# Substitutions in a nanobody against a DUF7832 domain

The site on the DUF7832 domain-containing protein from Planctomycetes bacterium SV_7m_r poses a mixed chemical problem. Its helices and an adjoining loop set methionine, leucine and phenylalanine among aspartates and glutamates, so a binder meets greasy side chains right beside charges that need water or a polar partner.

All structures here are modelled, and each change's effect on binding is computed rather than measured.

Target sequence: MSDVQVYDKAKWHFEGRFPKGLPKSCAFTHGGFLVAWLLRRQFISERCIRDHSDAFDAFNDGKKSAGELYQSLDGVLESEMLTDHARRFASDYIEESYLEDYEMLFEDMFPKVYDVPDNAEHLEMACEMLDTIYSEWLEEDGG

Starting nanobody: DVQLVESGGGLVQPGGSLRLSCAASESLSSLGLIAWYRQGPGEQRELVAVISSTGVALYADSVKGRFTISRDNAKNMVYLLMSNLRPEDTAVYYCNRLLHEPWGQGTQVTVSS

Co-folded model of the target and the binder:
């Protein structure tokens, strides 16, 4: 374990091709939904939970949205934040495919992918998408 | 393994309504997101509406306000109620689990005077 693998940074989005006039917070929604899903699956490492307990507690209590949770994590998703099992899924799927599937789910519904509202309804959609993908990954790769 | 079978298509005049049905061979509660897609002549298949296991629905801008997706878990059915139909809604409509590759035959909707 010499190298940390980075799966997402919100900075890649708001410093990249980011629509003029949108708040930078819109760059945190996709990663926030993913982190919230990882949390629900118990795929976030115990160390990460302890180190950021106030943020995770606030999200679980409904005091922060998923995007706000990701902002509290400095908008970075990387391998030390995950359990060993989750790192395999992250390498096989999240790194290469999550953003494409996120965009495919929402692209016909909003002008830009960054326009997806950071709320419970859209979080539920993303989480159900991820549940299906994860179940199929388990069946193909054996987990 | 899981089969989703579309029905209810037909010929309808502009401004008319149709209800499409999607019958699942297994319990809907185990299938995750169910979506209606459509593919017009010479076009790529596009997402029209999606519904979650708890009934939360999202719609493409092109159909928002005119189409309603719903589900009946007791009957293992998903429906697409289409109102105020337009010629550009002419397509083969497919029901499937989101991102699932095996496609059924679909059901043809033709909107023409």
């Amino acid at each position: 374990m010499s190298d940390v693998q980075v799966y997402d940074k919100a900075k890649w989005h708001f410093e990249g091709r980011f629509p003029k006039g949108l708040p930078k917070s819109c760059a945190f929604t996709h990663g926030g939904f993913l982190v919230a899903w990882l949390l629900r699956r118990q795929f976030i490492s115990e160390r990460c939970i302890r180190d950021h307990s106030d943020a995770f507690d606030a999200f679980n209590d409904g005091k922060k949205s998923a995007g706000e949770l990701y902002q509290s994590l400095d908008g970075v998703l990387e391998s030390e934040m995950l359990t060993d099992h989750a790192r395999r899924f992250a390498s096989d799927y999240i790194e290469e495919s999550y953003l494409e599937d996120y965009e495919m789910l929402f692209e016909d519904m909003f002008p830009k992918v960054y326009d997806v509202p950071d709320n419970a309804e859209h979080l539920e959609m993303a989480c159900e998408m991820l549940d299906t993908i994860y179940s199929e990954w388990l069946e193909e790769d054996g987990g | 393994d899981v089969q989703l079978v579309e029905s209810g298509g037909g010929l309808v005049q502009p401004g008319g309504s149709l209800r499409l049905s999607c019958a699942a061979s297994e319990s809907l509660s185990s299938l995750g997101l169910i979506a209606w897609y459509r593919q017009g002549p010479g076009e790529q298949r596009e997402l029209v509406a999606v519904i979650s296991s708890t009934g939360v629905a999202l719609y493409a801008d092109s159909v928002k306000g005119r189409f309603t997706i719903s589900r009946d878990n007791a009957k293992n059915m998903v429906y697409l109620l289409m109102s105020n139909l337009r010629p550009e809604d002419t397509a083969v409509y497919y029901c499937n689990r989101l991102l699932h590759e095996p496609w059924g035959q679909g059901t043809q909707v033709t909107v023409s005077s």

Numbering runs sequentially along each chain and follows no antibody scheme. Of the residues discussed, those numbered up to 100 are the binder's, and those from 101 onward are the target's.

## Design 1: Leu33 to Ile and Leu58 to Tyr

Changing Leu33 to Ile and Leu58 to Tyr is predicted to impair binding severely relative to the starting nanobody. Originally, Leu33 in CDR1 lies against target Met125, Glu128 and Met129, while Leu58 in CDR2 nestles among Phe106, Met109, His122 and Met125. The variant cannot be placed reliably on the target. Isoleucine's earlier branching or tyrosine's bulk may spoil the fit, but their effects cannot be separated. The start remains the running best.

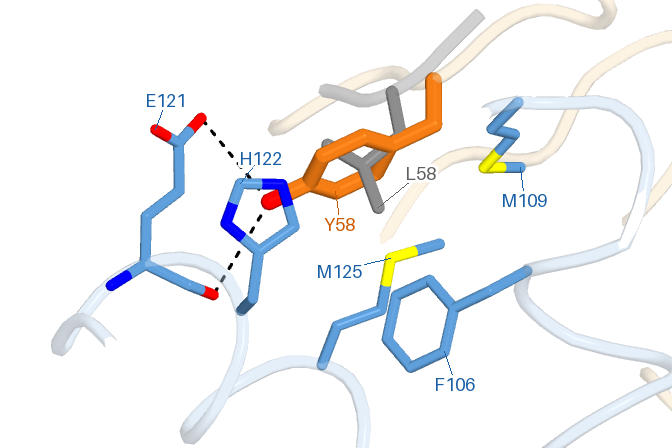
Leu58 to Tyr near target Phe106, Met109, His122 and Met125, with the old side chain gray, the new one orange and target residues blue. Each close-up shows one of several predicted models, with close polar atoms joined by dashes; a bond that most other predictions lack is treated as absent in the text.

## Design 2: Ser52 to Phe and Leu58 to Ala

Together, Ser52 to Phe and Leu58 to Ala are predicted to be very harmful. Ser52 in CDR2 hydrogen-bonds to target Glu124 and rests against Met125, whereas the variant yields no dependable complex. A phenyl ring cannot make that bond and may crowd the helix, and alanine would cover much less of the patch around target Phe106 and Met109. Either could be responsible, and both are dropped.

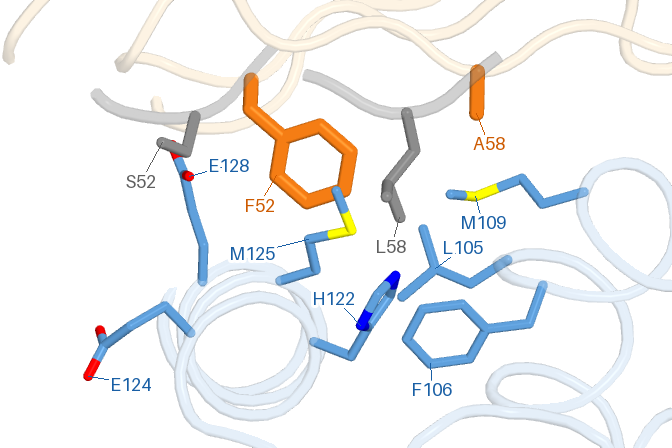
Ser52 to Phe and Leu58 to Ala, with target Phe106, Met109, Glu124 and Met125.

## Design 3: Val56 to Ile

The substitution Val56 to Ile is predicted to improve binding. Valine at this CDR2 position touches target Glu121 and Met125, and isoleucine keeps both while also reaching Glu124. The extra carbon probably covers more of the helix, since even glutamate offers a nonpolar stem beneath its charged tip. This design becomes the running best.

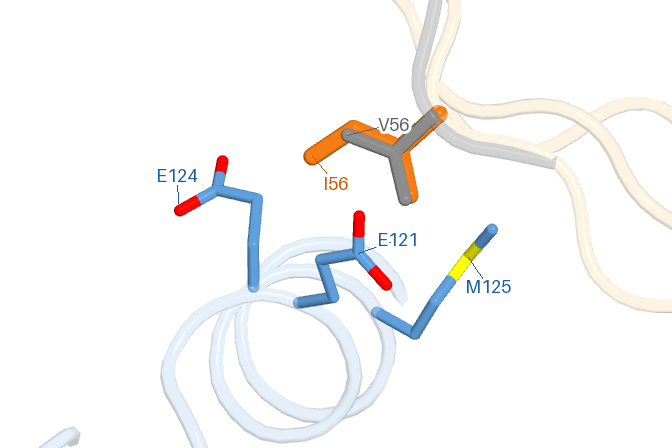
Val56 to Ile beside target Glu121, Glu124 and Met125.

## Design 4: Ala57 to Phe

Changing Ala57 to Phe leaves predicted binding about the same. Alanine, in CDR2, only grazes target Met125, and the much larger phenylalanine finds no lasting contact. The ring presumably points away from the interface, where its hydrophobic surface has nothing to offer. The running best keeps Ala57.

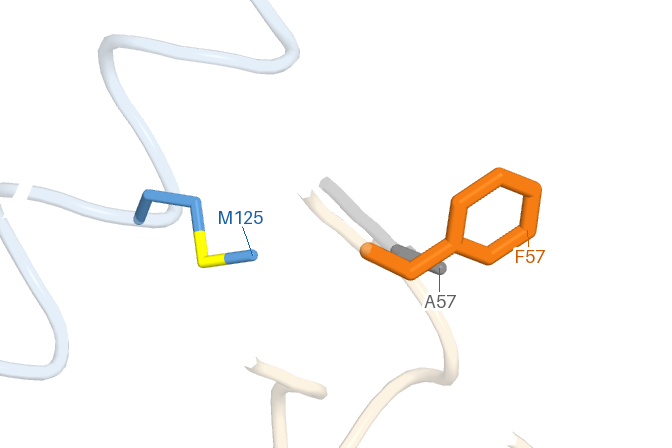
Ala57 to Phe, shown with target Met125.

## Design 5: Gly32 to Ser and Leu33 to Lys

The CDR1 pair Gly32 to Ser and Leu33 to Lys is predicted to impair binding greatly. Gly32 skims target Glu128 and Thr132, and Leu33 covers Met125, Glu128 and Met129. No trustworthy arrangement emerges for the variant. Lysine might seem suited to an acidic target, but here its charge could be buried against methionines. That remains an inference, as the serine arrives with it. Neither is kept.

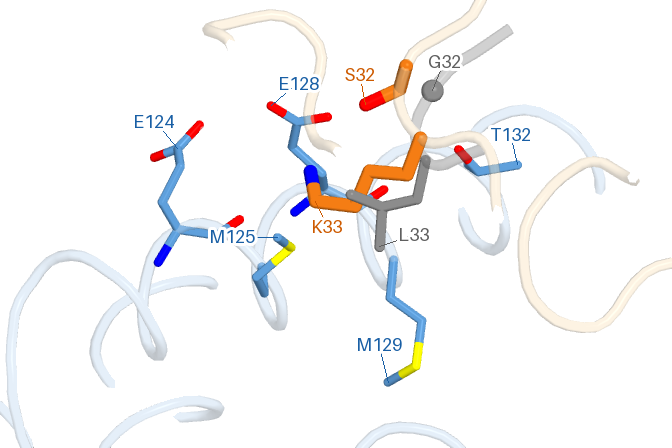
Leu33 to Lys and Gly32 to Ser, overlaid on the earlier design's pose, with target Met125, Glu128, Met129 and Thr132.

## Design 6: Arg97 to Val and Leu98 to Phe

In CDR3, Arg97 to Val with Leu98 to Phe is predicted to be helpful. Valine gives up arginine's salt bridge to target Glu136 and merely brushes Thr132. Phenylalanine retains leucine's contacts with target Leu105 and Met129 and adds Met104. Elsewhere, binder Leu33 gains target Leu105, while Leu58 loses His122. Broader hydrophobic coverage by the ring plausibly outweighs the lost salt bridge, although neither substitution is tested alone. Both enter the running best.

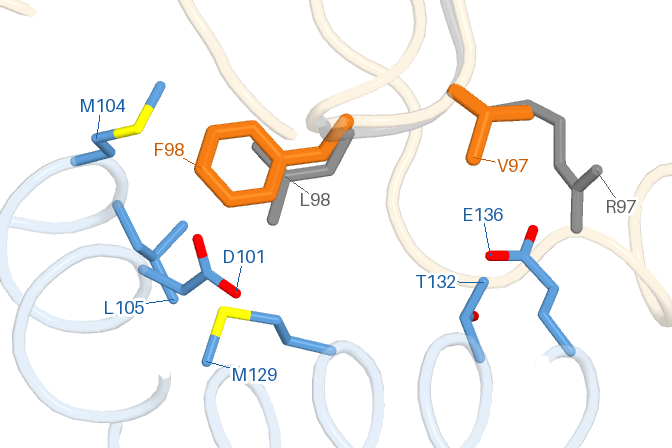
Leu98 to Phe and Arg97 to Val, with target Met104, Leu105, Met129, Thr132 and Glu136.

## Design 7: Ser52 to Thr, Ser53 to Thr, Tyr59 to Glu and Val97 to Arg

Combining Ser52 to Thr, Ser53 to Thr, Tyr59 to Glu and Val97 to Arg is predicted to improve binding. Thr52 settles against target Met125 and Glu128, which serine only grazes in the running best. Thr53 preserves the backbone and side-chain hydrogen bonds to Glu128 and adds packing there. Glu59, like tyrosine, hardly reaches target Met109, and Arg97 restores the Glu136 salt bridge.

Nearby, binder Leu47 gains target Leu105, Leu58 gains Phe110, and Ile56 shifts its contact from Met125 to Glu124. The threonine methyl groups and the recovered charge pair are plausible contributors, with their shares unresolved. All four substitutions carry forward.

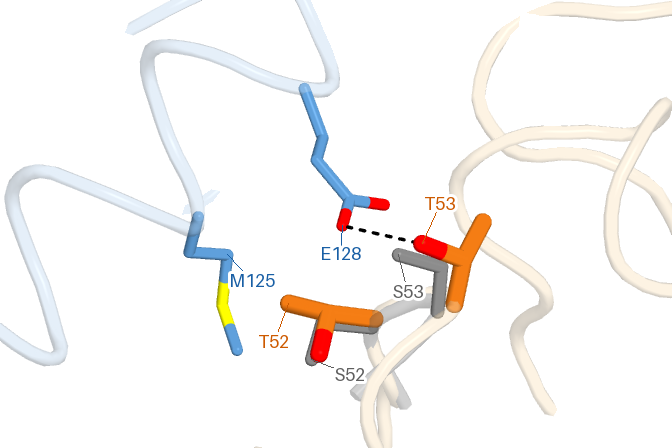
Ser53 to Thr and Ser52 to Thr beside target Met125 and Glu128.

## Design 8: Thr53 to His and Thr54 to Ser

Thr53 to His with Thr54 to Ser is predicted to be harmless, though no advance. Histidine reproduces threonine's hydrogen bonds and packing with target Glu128. Thr54 has only a glancing contact with that glutamate, so little seems to be lost when serine makes none. The running best is unchanged.

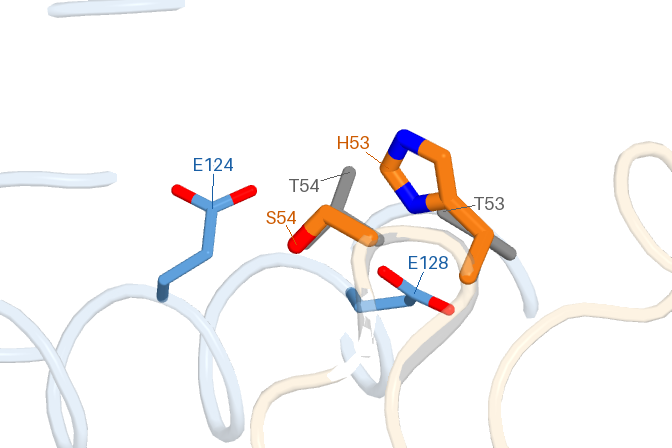
Thr53 to His and Thr54 to Ser, with target Glu124 and Glu128.

## Design 9: Ile34 to Met and Thr52 to Ser

Predicted binding holds about level with Ile34 to Met and Thr52 to Ser. Neither residue at CDR1 position 34 engages the target consistently. Serine loosens the contact with target Met125 and Glu128, while binder Ile56 regains Met125, Leu47 loses Leu105 and Leu58 loses Phe110. The even outcome suggests that the Thr52 methyl group is not essential. Neither substitution is adopted.

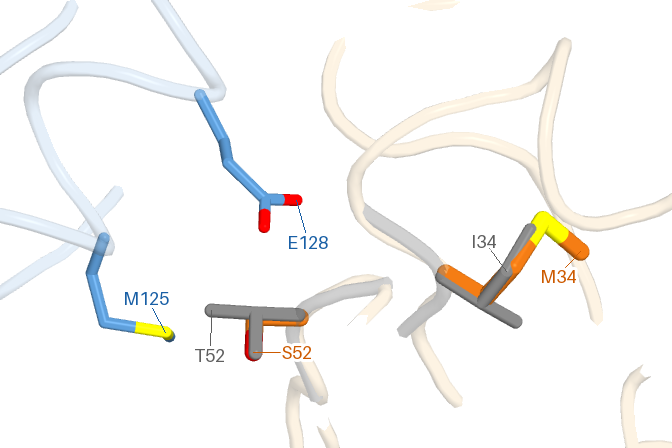
Thr52 to Ser and Ile34 to Met, with target Met125 and Glu128.

## Design 10: Ala57 to Ser

The substitution Ala57 to Ser is predicted to be neutral. Serine, like alanine, sits at the very edge of contact with target Met125. A small polar group and a large aromatic one both make little difference here, which suggests that this side chain lies outside the working interface. Alanine stays.

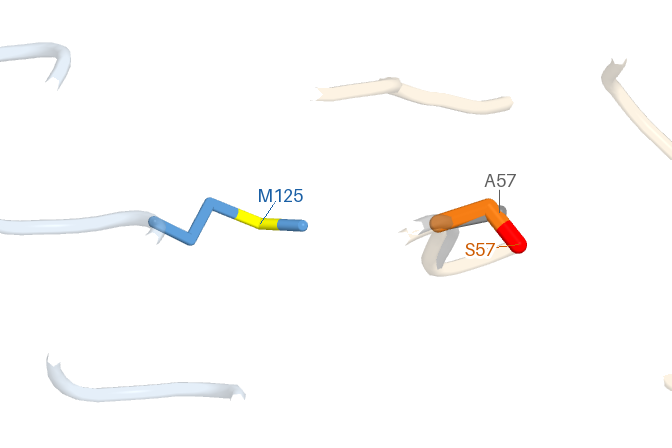
Ala57 to Ser near target Met125.

## Design 11: Thr53 to Lys

Changing Thr53 to Lys is predicted to leave binding much as it is. Lysine keeps the backbone hydrogen bond and packing with target Glu128, but loses the side-chain hydrogen bond and forms no salt bridge. The backbone interaction, shared by serine, threonine, histidine and lysine, may be what matters most at this position. The running best retains threonine.

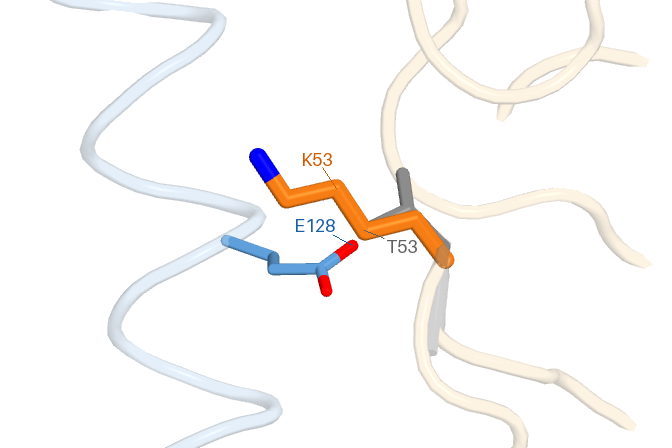
Thr53 to Lys beside target Glu128.

## Design 12: Leu33 to Arg, Val50 to Tyr, Thr54 to Ser and His100 to Phe

The set Leu33 to Arg, Val50 to Tyr, Thr54 to Ser and His100 to Phe is predicted to be severely harmful. In the running best, Leu33 and Val50 both press against target Leu105 and Met125, and His100 in CDR3 hydrogen-bonds to Glu136. The variant's placement is too uncertain to assign contacts. A buried arginine, a crowded tyrosine or the loss of histidine's hydrogen bond could each contribute. Ser54, tolerated in design 8, is a less likely cause. The whole set is discarded.

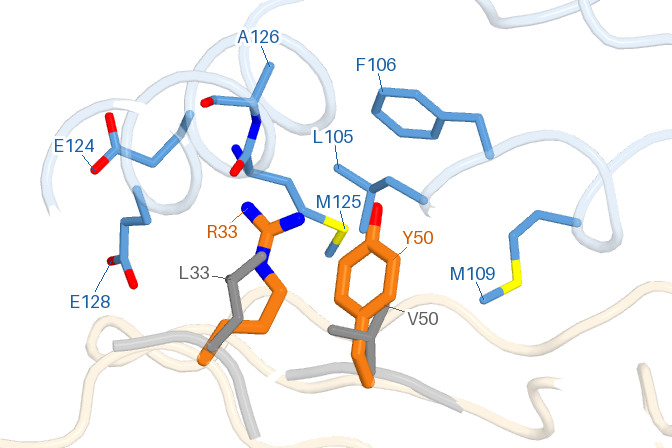
Leu33 to Arg and Val50 to Tyr, overlaid on the earlier design's pose, with target Leu105, Phe106, Met125 and Glu128.

## Design 13: Phe98 to Arg

On its own, Phe98 to Arg is predicted to impair binding sharply. The ring spans target Met104, Leu105 and Met129. Arginine still touches Leu105 and hydrogen-bonds to the backbone of Met104 and Leu105, but gives up packing against the methionines. Binder Leu33, Leu47 and Val50 also lose their hold on Leu105. The new hydrogen bonds apparently cannot repay the disruption of this hydrophobic cluster, and Phe98 stays.

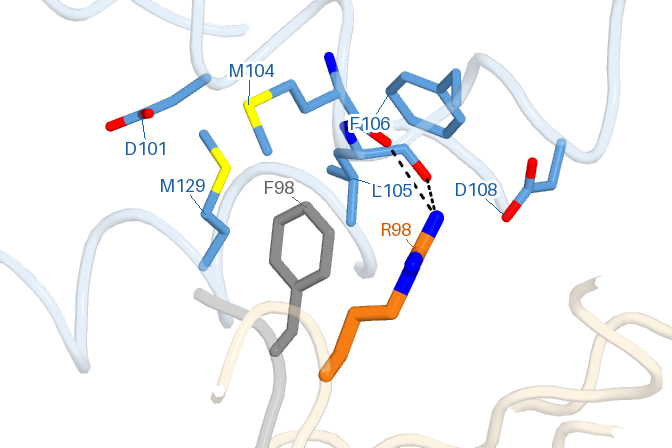
Phe98 to Arg among target Asp101, Met104, Leu105, Asp108 and Met129.

## Design 14: Gly32 to Ser and Phe98 to Leu

Pairing Gly32 to Ser with Phe98 to Leu is predicted to be harmful. Serine turns glycine's faint contacts into hydrogen bonds with target Thr132 and the Glu128 backbone, and leucine touches the same residues as phenylalanine. Binder Leu99 gains target Ile133, but Leu33 loses Leu105 and Met125, and His100 no longer packs against Glu136. The cost may lie in these neighboring losses, which either substitution could cause. The running best stands.

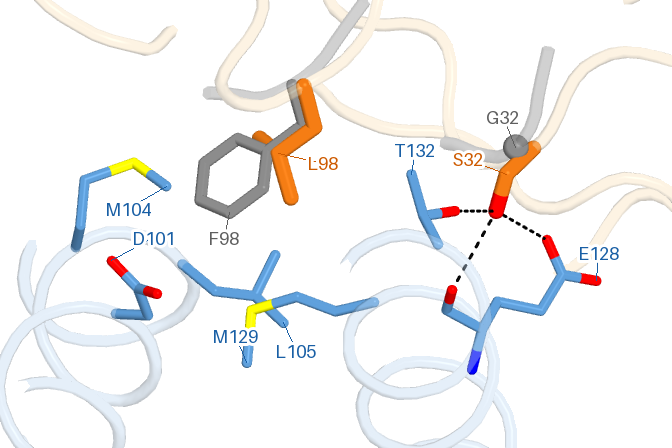
Phe98 to Leu and Gly32 to Ser, with target Met104, Leu105, Glu128, Met129 and Thr132.

## Design 15: Leu33 to Asn

Leu33 to Asn alone is predicted to impair binding greatly. Leucine bridges target Leu105, Met125, Glu128 and Met129, whereas asparagine keeps only a faint touch on Glu128. The two are similar in size, so the likely problem is a polar amide facing a greasy surface. This fits the designs carrying lysine or arginine here, while the one carrying isoleucine hints that shape may also count. Leucine is retained.

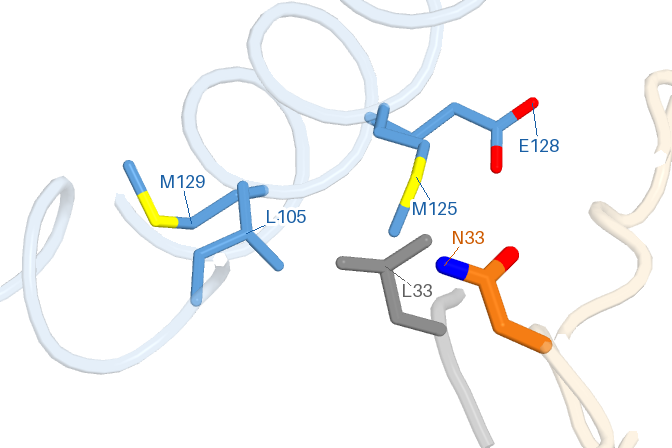
Leu33 to Asn, with target Leu105, Met125, Glu128 and Met129.

## Design 16: Thr53 to Lys, Ile56 to Asn, Phe98 to Ile and His100 to Asn

Together, Thr53 to Lys, Ile56 to Asn, Phe98 to Ile and His100 to Asn are predicted to impair binding. Lys53 loses the side-chain hydrogen bond to target Glu128, a change tolerated in design 11. Asn56 keeps target Glu121 but not Glu124, Ile98 reaches only Met129, and Asn100 trades the Glu136 hydrogen bond for a marginal contact.

Binder Leu33 gains a backbone hydrogen bond to target Glu128 and Leu99 reaches Ile133, but Leu33 loses Met129, Val50 loses Met125 and Leu58 loses His122. Thinner packing overall is a reasonable explanation, with no single substitution identifiable as the cause. None is kept.

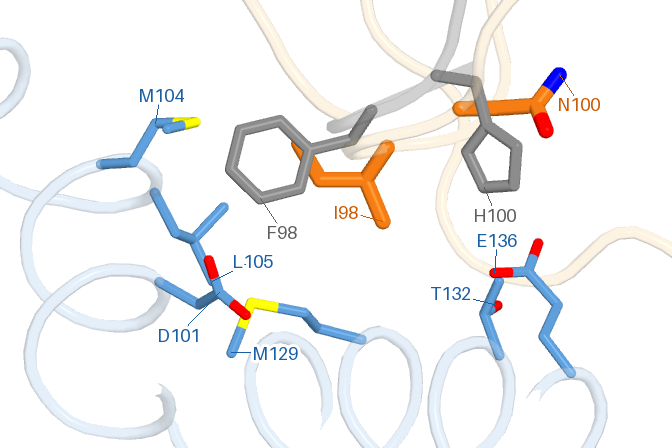
Phe98 to Ile and His100 to Asn, with target Met104, Leu105, Met129 and Glu136.

## The final design

The overall best is design 7, which is predicted to bind far better than the start and has a confidently modelled interface. It carries Ser52 to Thr, Ser53 to Thr, Val56 to Ile, Tyr59 to Glu and Leu98 to Phe, with the original Arg97 restored.

Final sequence: DVQLVESGGGLVQPGGSLRLSCAASESLSSLGLIAWYRQGPGEQRELVAVITTTGIALEADSVKGRFTISRDNAKNMVYLLMSNLRPEDTAVYYCNRFLHEPWGQGTQVTVSS

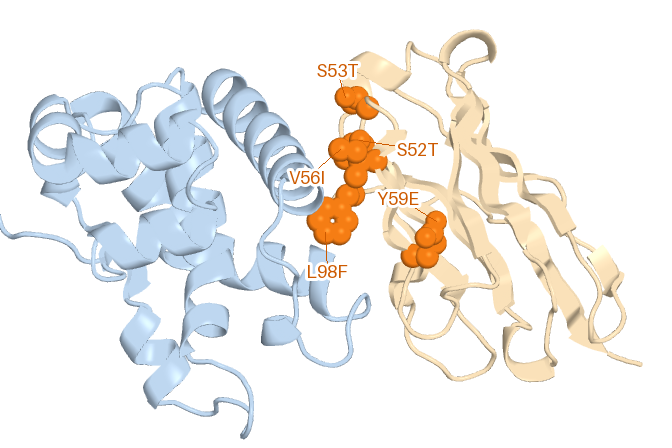
The whole final complex, with the target pale blue, the binder pale orange and side chains that differ from the start as orange spheres.

## What this target wants from a binder

The predictions favor a continuous hydrophobic cover over target Met104, Leu105, Met125 and Met129. Binder Leu33 and Phe98 have the strongest support, with Val50 and Leu99 alongside. Leu47 and Leu58 extend the cover to the target loop around Met109, and isoleucine is preferred to valine at binder position 56.

Around this center, the favored design meets the acids with polar partners: binder Thr53 with target Glu128, Arg97 and His100 with Glu136, and the Asp61 backbone with that of Asp108. Their individual worth is not isolated. Binder positions 53 and 57 accept varied side chains, and positions 34, 52 and 54 appear to tolerate conservative changes.

The predictions argue against charged or polar residues at binder positions 33 and 98, however acidic the surroundings. Aromatic bulk at 50 or 52 and resizing Leu58 are also suspect, though only tested in combinations. At this site, added hydrogen bonds are not expected to make up for lost hydrophobic packing.